Reading the interface between a minibinder and a TetR family regulator

The surface this binder covers is a mostly helical face of a TetR family transcriptional regulator from an unclassified Maribacter, where aromatic and aliphatic side chains lie among charged ones. The 63-residue binder meets it with two helices and a C-terminal loop. All structures and binding changes here are computed, and none was measured in a laboratory.

Target sequence: MSRKKEYVEDLVVEKAMHTFWANGFSCTSVRLLEKEMGINQFSIYSSFGSKNGLFLEVLKKYKSHIKATFLKDLLYSKGHLDDLRFFLLAYGHGIQSGENPYGCLMMNTGMEVGEKDPEIAIEIDNHFAFLRKTFYDLFEKIKFNEELPIQFDSVKYAAYLLGSIQGLSLFAKNHSIKAVDDYIDTVMSNFK

Starting binder sequence: MTLAEAFREAFRRFLERRGLAGDRERSARLKRSFRRYTDPILDYMREERRRLGPGRRALLPAP

Predicted starting complex, target first:
């Protein structure tokens, strides 16, 4: 694959990501994808095999974006509770800015597709497993720095944190700035 | 409100809720730490707008 073809594919996958994110998998037609991606149907099928193949590339792109933005410094955190608090503040208030109207692509896709497409379901499961691992590793570092007790159950609280973040993504869209700050404070108060 | 404005206000409220608004040295250190989590997001939004062009508003990915 040439460097020019590789760059074009990265950009068109990013455009597809925003289209699927806005409309959902089922409501995104190939014709809408042609319009939004700026390439014809033959190019879509030639490069990605199918709408499903394109969507799997979209999910991989989404995971890469999350790693480069929200998770960037969390993945390399030295293990402080304030790191987690700052992550939640950035995430929750990023949603409230009005520049993210669509919510969590993985959560929305899981609800829409469910068990009907095993390959998509596996990719969603892998994403959430990756997030739980990231949070587990963070809690282990926080314990190493003695900000949490050694007996703190990092497995249980990684799952709790993932659920809390999903709750925050829905809550932040429809509640006040103060309510979101209170939500984050309450979540953080459980890590002891 | 812009994303940058939202992040500035979030940090200001964080300091107020912690009783640290008057502590210049600690506030400056905490601000640098907070920016490690917000700057990648702002940088991404700026780059995305450059790559996608003027016809589409950039969208913030969520976890």
């Amino acid at each position: 694959m040439s460097r020019k073809k590789e760059y074009v594919e990265d950009l068109v996958v990013e455009k597809a990501m925003h289209t699927f994110w806005a409309n959902g998998f089922s409501c995104t037609s190939v014709r809408l994808l042609e319009k939004e991606m700026g390439i014809n149907q033959f190019s879509i099928y030639s490069s990605f095999g199918s709408k499903n193949g394109l969507f799997l590339e979209v999910l991989k792109k989404y995971k890469s974006h999350i790693k480069a933005t929200f998770l960037k410094d969390l993945l390399y955190s030295k293990g402080h509770l304030d790191d987690l608090r700052f992550f939640l503040l950035a995430y929750g208030h990023g949603i409230q800015s009005g520049e993210n109207p669509y919510g969590c692509l993985m959560m929305n896709t899981g609800m829409e597709v469910g068990e009907k497409d095993p390959e998509i379901a596996i990719e969603i499961d892998n994403h959430f497993a990756f997030l739980r691992k990231t949070f587990y590793d963070l809690f282990e570092k926080i314990k190493f720095n003695e900000e949490l007790p050694i007996q703190f159950d990092s497995v249980k609280y990684a799952a709790y944190l993932l659920g809390s973040i999903q709750g925050l993504s829905l809550f932040a869209k429809n509640h006040s700035i103060k309510a979101v700050d209170d939500y984050i404070d309450t979540v953080m108060s459980n890590f002891k | 409100m812009t994303l940058a404005e939202a992040f500035r206000e979030a940090f200001r409220r964080f300091l107020e809720r912690r009783g640290l608004a008057g502590d210049r040295e600690r506030s400056a250190r905490l601000k640098r730490s907070f920016r490690r989590y917000t700057d990648p997001i702002l940088d991404y939004m700026r780059e995305e707008r450059r790559r996608l062009g003027p016809g589409r508003r950039a969208l913030l990915p969520a976890p």

Every mutation is in the binder. Each variant is built on and compared with the reference, the best design up to that point.

1. Q: In the second helix, Tyr44 lies against target His65 and Thr69 and hydrogen-bonds to His65, while Arg51 forms salt bridges with target Asp10 and Glu14. Is predicted binding enhanced by p.Tyr44Val with p.Arg51His? A: No, it is greatly diminished, and the model cannot place the binder reliably. Valine lacks tyrosine's reach and hydroxyl, and histidine is shorter than arginine and mostly uncharged, but their effects cannot be separated.

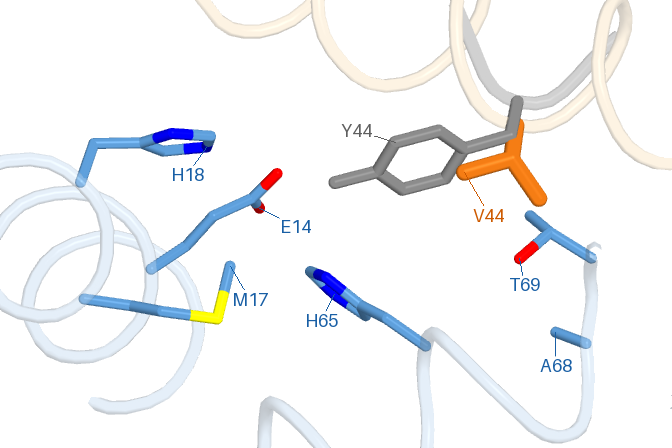
The p.Tyr44Val site, overlaid on the reference pose near target His18, His65 and Thr69, with the old side chain gray, the new one orange and target residues blue. Only one of the repeated predictions is pictured each time, with dashes for its possible hydrogen bonds; the discussion ignores those that don't recur across predictions.

2. Q: Ala10, in the first helix, touches target His93, and Arg51 pairs with target Asp10 and Glu14. Could you say whether p.Ala10Arg with p.Arg51Gln is likely to hurt the interaction? A: Yes, it is predicted to hurt badly, leaving no dependable pose. Arginine may crowd His93 and glutamine cannot form salt bridges, though neither mutation can be singled out here.

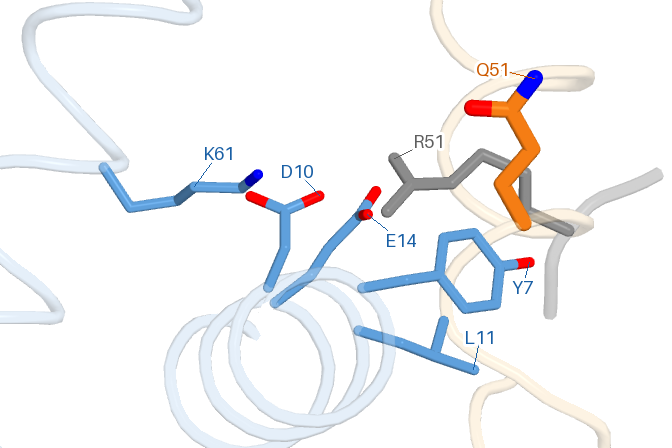
The p.Arg51Gln site, overlaid on the reference pose near target Asp10, Glu14 and Lys61.

3. Q: Tyr37, in the second helix, contacts target Asp73, Leu74, Asp83, Phe86 and Phe87 and hydrogen-bonds to Asp83. Is p.Tyr37Leu likely to be harmful to binding? A: Yes, likely very harmful. Leucine keeps target Asp73, Phe86 and Phe87 and reaches Ala90, but loses Leu74 and Asp83. The binder shifts, separating its Met45 from target Glu99 and its Leu59 from target His18. This partly polar site seems to need both ring and hydroxyl.

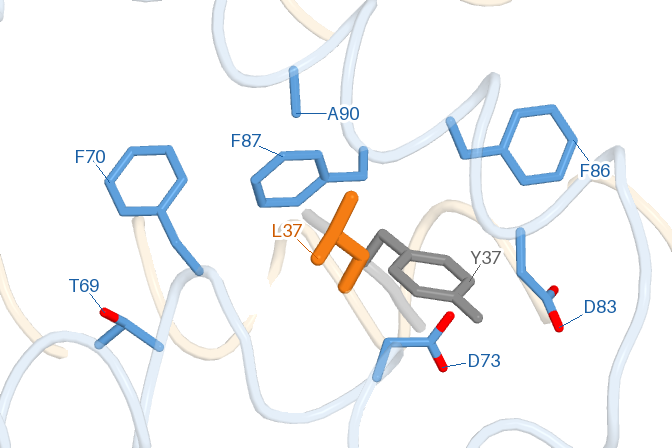
The p.Tyr37Leu site, with target Asp73, Asp83, Phe86, Phe87 and Ala90.

4. Q: Ala10 rests against target His93. Is predicted binding enhanced by p.Ala10Lys? A: No, it is sharply diminished, and the binder's placement becomes uncertain. Together with the earlier arginine variant, this suggests that a long, positive side chain fits poorly where the first helix approaches the target.

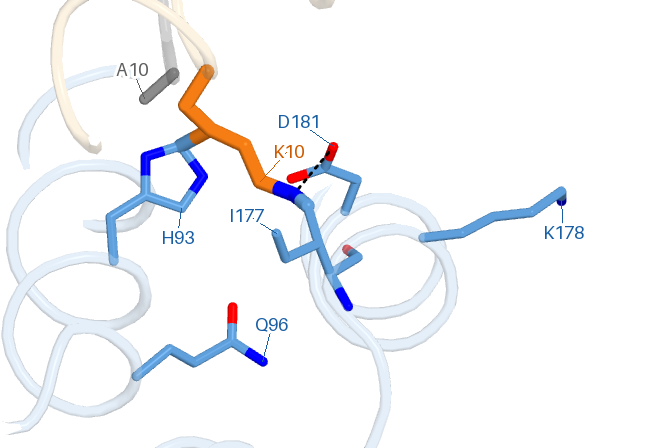
The p.Ala10Lys site, with target His93, Ile177 and Asp181.

5. Q: In the loop, Leu59 nestles among target His18, Trp21, Pro101 and Tyr102. Would you expect p.Leu59Met to hurt the interaction? A: Yes, severely, and no convincing complex is modelled. Both residues are hydrophobic, so this ring-lined site may prefer leucine's branched shape to a flexible, straight chain.

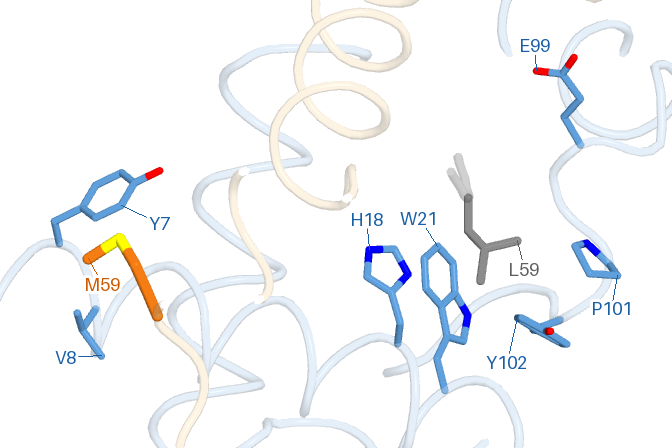
The p.Leu59Met site, overlaid on the reference pose near target His18, Trp21, Pro101 and Tyr102.

6. Q: Phe34, in the second helix, presses against target Phe86 and Leu89, and the loop's Arg56 forms a salt bridge with target Glu36. Is p.Phe34Gly with p.Arg56Lys likely to be harmful to binding? A: Yes, likely very harmful, with no reliable pose. Glycine removes a hydrophobic ring and tends to destabilize helices, while lysine keeps the charge but changes its geometry. Either could contribute.

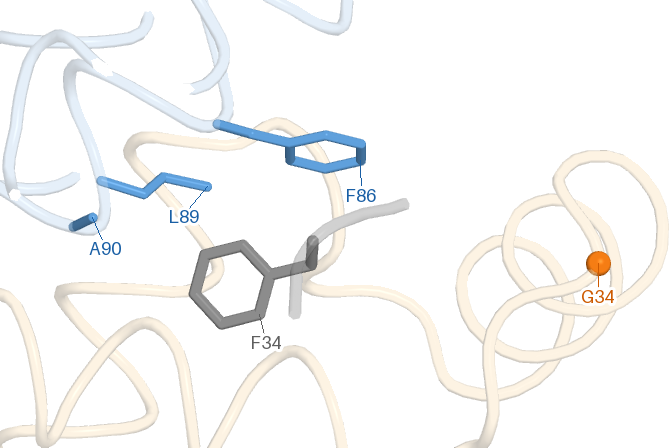
The p.Phe34Gly site, overlaid on the reference pose near target Phe86, Leu89 and Ala90.

7. Q: Arg36, in the second helix, lies along target Asp73 and forms a salt bridge with it. Is predicted binding enhanced by p.Arg36Met? A: No, it is greatly diminished, and the model finds no trustworthy arrangement. Methionine offers length without charge, so the ion pair probably matters.

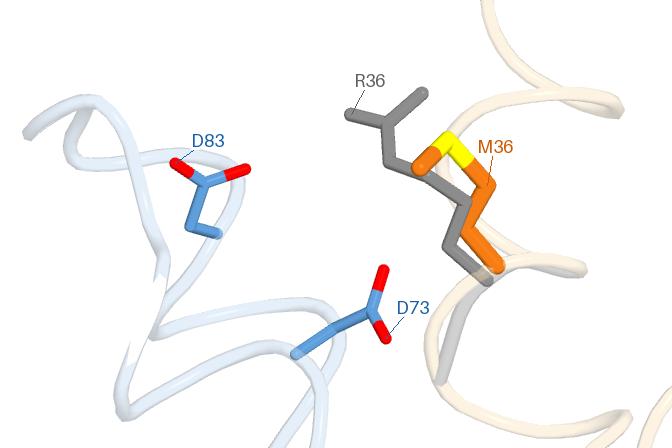
The p.Arg36Met site, overlaid on the reference pose near target Asp73 and Asp83.

8. Q: Along the second helix, Leu30 touches target Phe86, and Ile41 touches target Thr69 and Phe70. Could you say whether p.Leu30Asn with p.Ile41Lys is likely to hurt the interaction? A: Yes, it is predicted to hurt badly, and the docking becomes uncertain. Each mutation brings a polar group toward a phenylalanine, a plausible cost, but their shares are unknown.

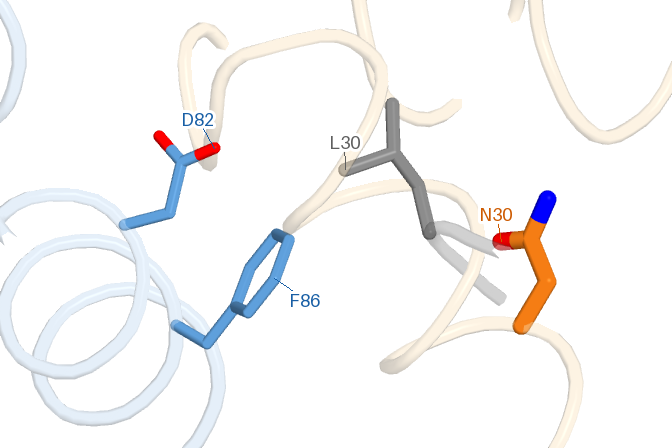
The p.Leu30Asn site, overlaid on the reference pose near target Asp82 and Phe86.

9. Q: Met45, in the second helix, contacts target Glu99, while Arg51 pairs with target Asp10 and Glu14 and lies near the like-charged Lys61. Is p.Met45His with p.Arg51Val likely to be harmful to binding? A: No, likely very beneficial, and this variant becomes the reference. His45 keeps the Glu99 contact and adds a hydrogen bond, whereas Val51 only grazes target Leu11. Binder Pro61 gains target Ile66, although the Tyr44 hydrogen bond and binder Arg49's salt bridge to target Glu99 disappear. This variant alone cannot apportion the gain.

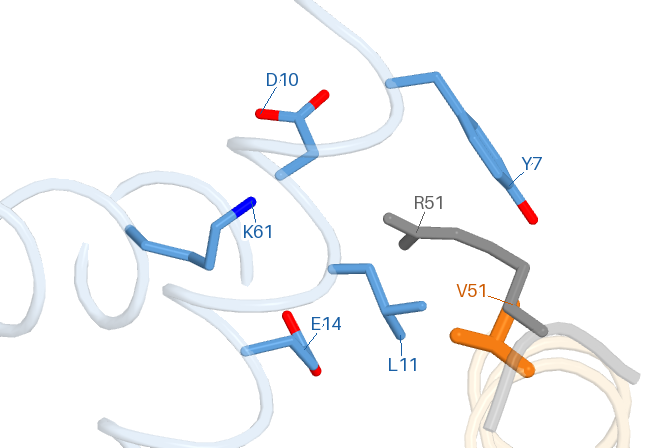
The p.Arg51Val site, with target Asp10, Leu11, Glu14 and Lys61.

10. Q: Val51 just brushes target Leu11. Is predicted binding enhanced by p.Val51Arg? A: No, it is essentially unaltered, and the reference keeps valine. The salt bridges to target Asp10 and Glu14 return without evident benefit, perhaps because exposed ion pairs compete with water. Since this variant differs from the start only by p.Met45His, that mutation appears to explain the previous gain.

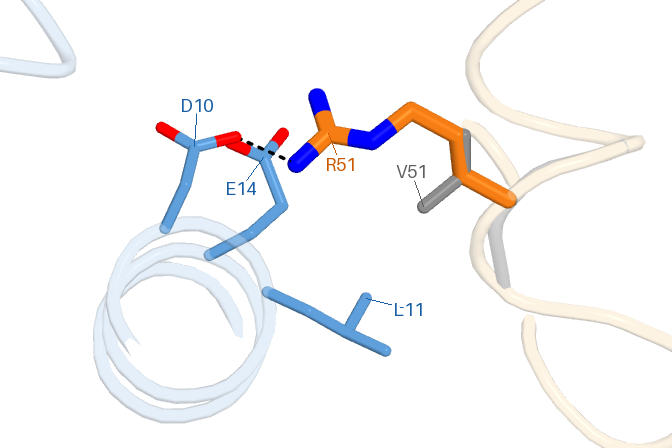
The p.Val51Arg site, with target Asp10, Leu11 and Glu14.

11. Q: The loop's Pro61 sits against target Tyr62, His65 and Ile66. Would you expect p.Pro61Asn to hurt the interaction? A: Yes, the predicted loss is large. Asparagine touches target Trp21, Tyr62 and Ile66 and hydrogen-bonds to His65, so its contacts do not explain the result. Proline's rigidity may help hold the loop in shape.

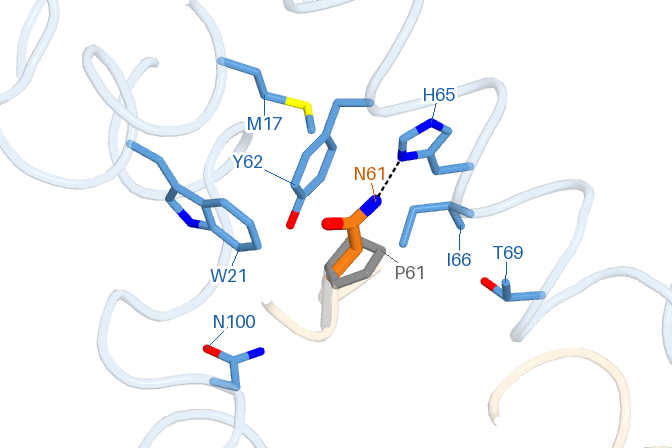
The p.Pro61Asn site, with target Trp21, Tyr62, His65 and Ile66.

12. Q: Pro63, the binder's last residue, contacts target Ile66, Phe70, Tyr91 and Leu131. Is p.Pro63Leu likely to be harmful to binding? A: No, likely beneficial, and it joins the reference. Leucine keeps those partners, reaches target Ile165 and adds a backbone hydrogen bond to Tyr91, probably filling this hydrophobic pocket more fully. Meanwhile, binder His45 loses its hold on target Glu99.

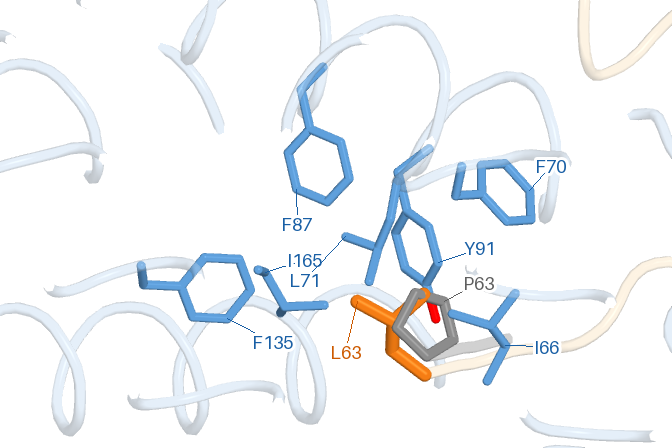
The p.Pro63Leu site, with target Ile66, Phe70, Tyr91 and Ile165.

13. Q: In the second helix, Ser33 touches target Phe86, and His45 now has no consistent partner. Is predicted binding enhanced by p.Ser33Lys with p.His45Met? A: Yes, it is enhanced, and both mutations are carried forward. Lys33 lies along target Asp82, Asp83 and Phe86 and forms a salt bridge with Asp83, while Met45 regains target Glu99. Binder Arg18 loses its salt bridge to target Asp82. Lysine plausibly suits this acidic edge, but neither mutation is tested alone on this reference.

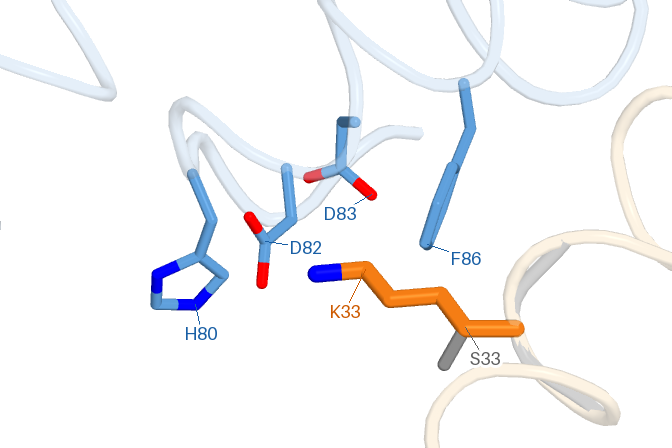
The p.Ser33Lys site, with target Asp82, Asp83 and Phe86.

14. Q: The loop's Arg56 lies against target Lys15 and engages target Glu36 through a salt bridge and a hydrogen bond to its backbone. Could you say whether p.Arg56Met is likely to hurt the interaction? A: Yes, it is predicted to hurt greatly. Methionine merely skims target His18, and binder Pro61 and Ala62 lose target Trp21 and Cys104, respectively. Arginine's grip on Glu36 probably steadies the loop, outweighing any repulsion from Lys15.

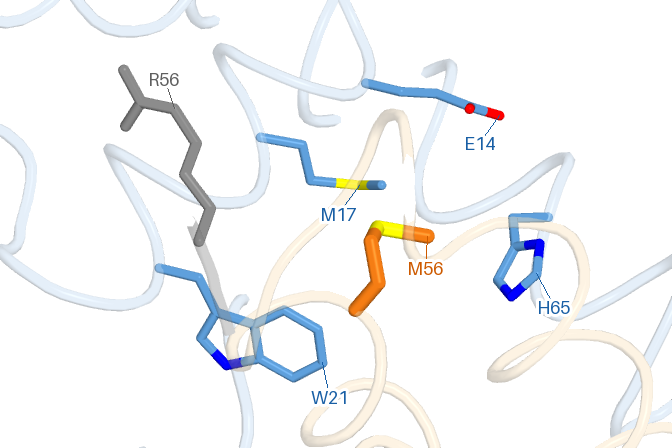
The p.Arg56Met site, with the earlier binder overlaid on the new pose near target Glu14, Met17, Trp21 and His65.

15. Q: In the first helix, Phe14 contacts target Arg85, Phe86 and Leu89, while Arg17 touches target Asp181 and forms salt bridges with Asp182 and Asp185. Is p.Phe14Leu with p.Arg17Pro likely to be harmful to binding? A: Yes, likely harmful, so the reference stands. Leu14 keeps only Phe86, and Pro17 has no lasting target contact. Reduced packing, lost ion pairs and proline's strain on the helix could all contribute.

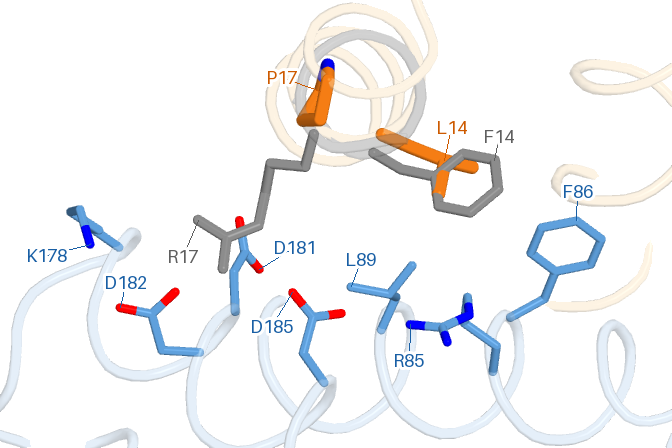
The p.Phe14Leu and p.Arg17Pro sites, with target Arg85, Phe86, Leu89, Asp182 and Asp185.

The best design overall is variant 13, which differs from the start by p.Ser33Lys, p.Arg51Val and p.Pro63Leu. Its interface is confidently modelled, and its predicted binding is far better than the starting design's.

Final binder sequence: MTLAEAFREAFRRFLERRGLAGDRERSARLKRKFRRYTDPILDYMREERRVLGPGRRALLPAL

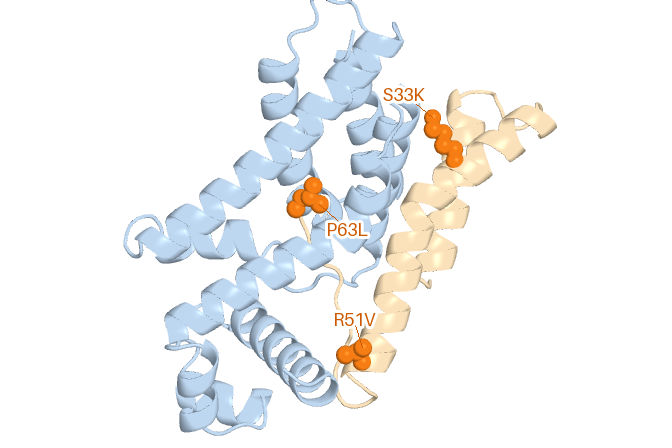
The whole final complex, with the target pale blue, the binder pale orange and side chains that differ from the start as orange spheres.

On the binder's helices, the predictions favor Tyr37 between target Asp83 and Phe87, Arg36 opposite target Asp73, and a small Ala10 against target His93. In the loop, they favor branched Leu59 beside target Trp21, rigid Pro61, Arg56 at target Glu36, and Leu63 in the pocket lined by target Phe70, Tyr91 and Ile165.

Paired mutations give less certain support for hydrophobic residues at binder positions 14, 30, 34 and 41, Tyr44 by target His65, and positive charges at 17 and 33 facing target aspartates. Position 51 accepts valine or arginine, and the preference at 45 seems to depend on the rest of the binder. The predictions argue against a long, positive residue at 10, neutralizing Arg36 or Arg56, replacing Pro61 with a flexible polar residue, or assuming that another hydrophobic side chain can stand in for Tyr37 or Leu59.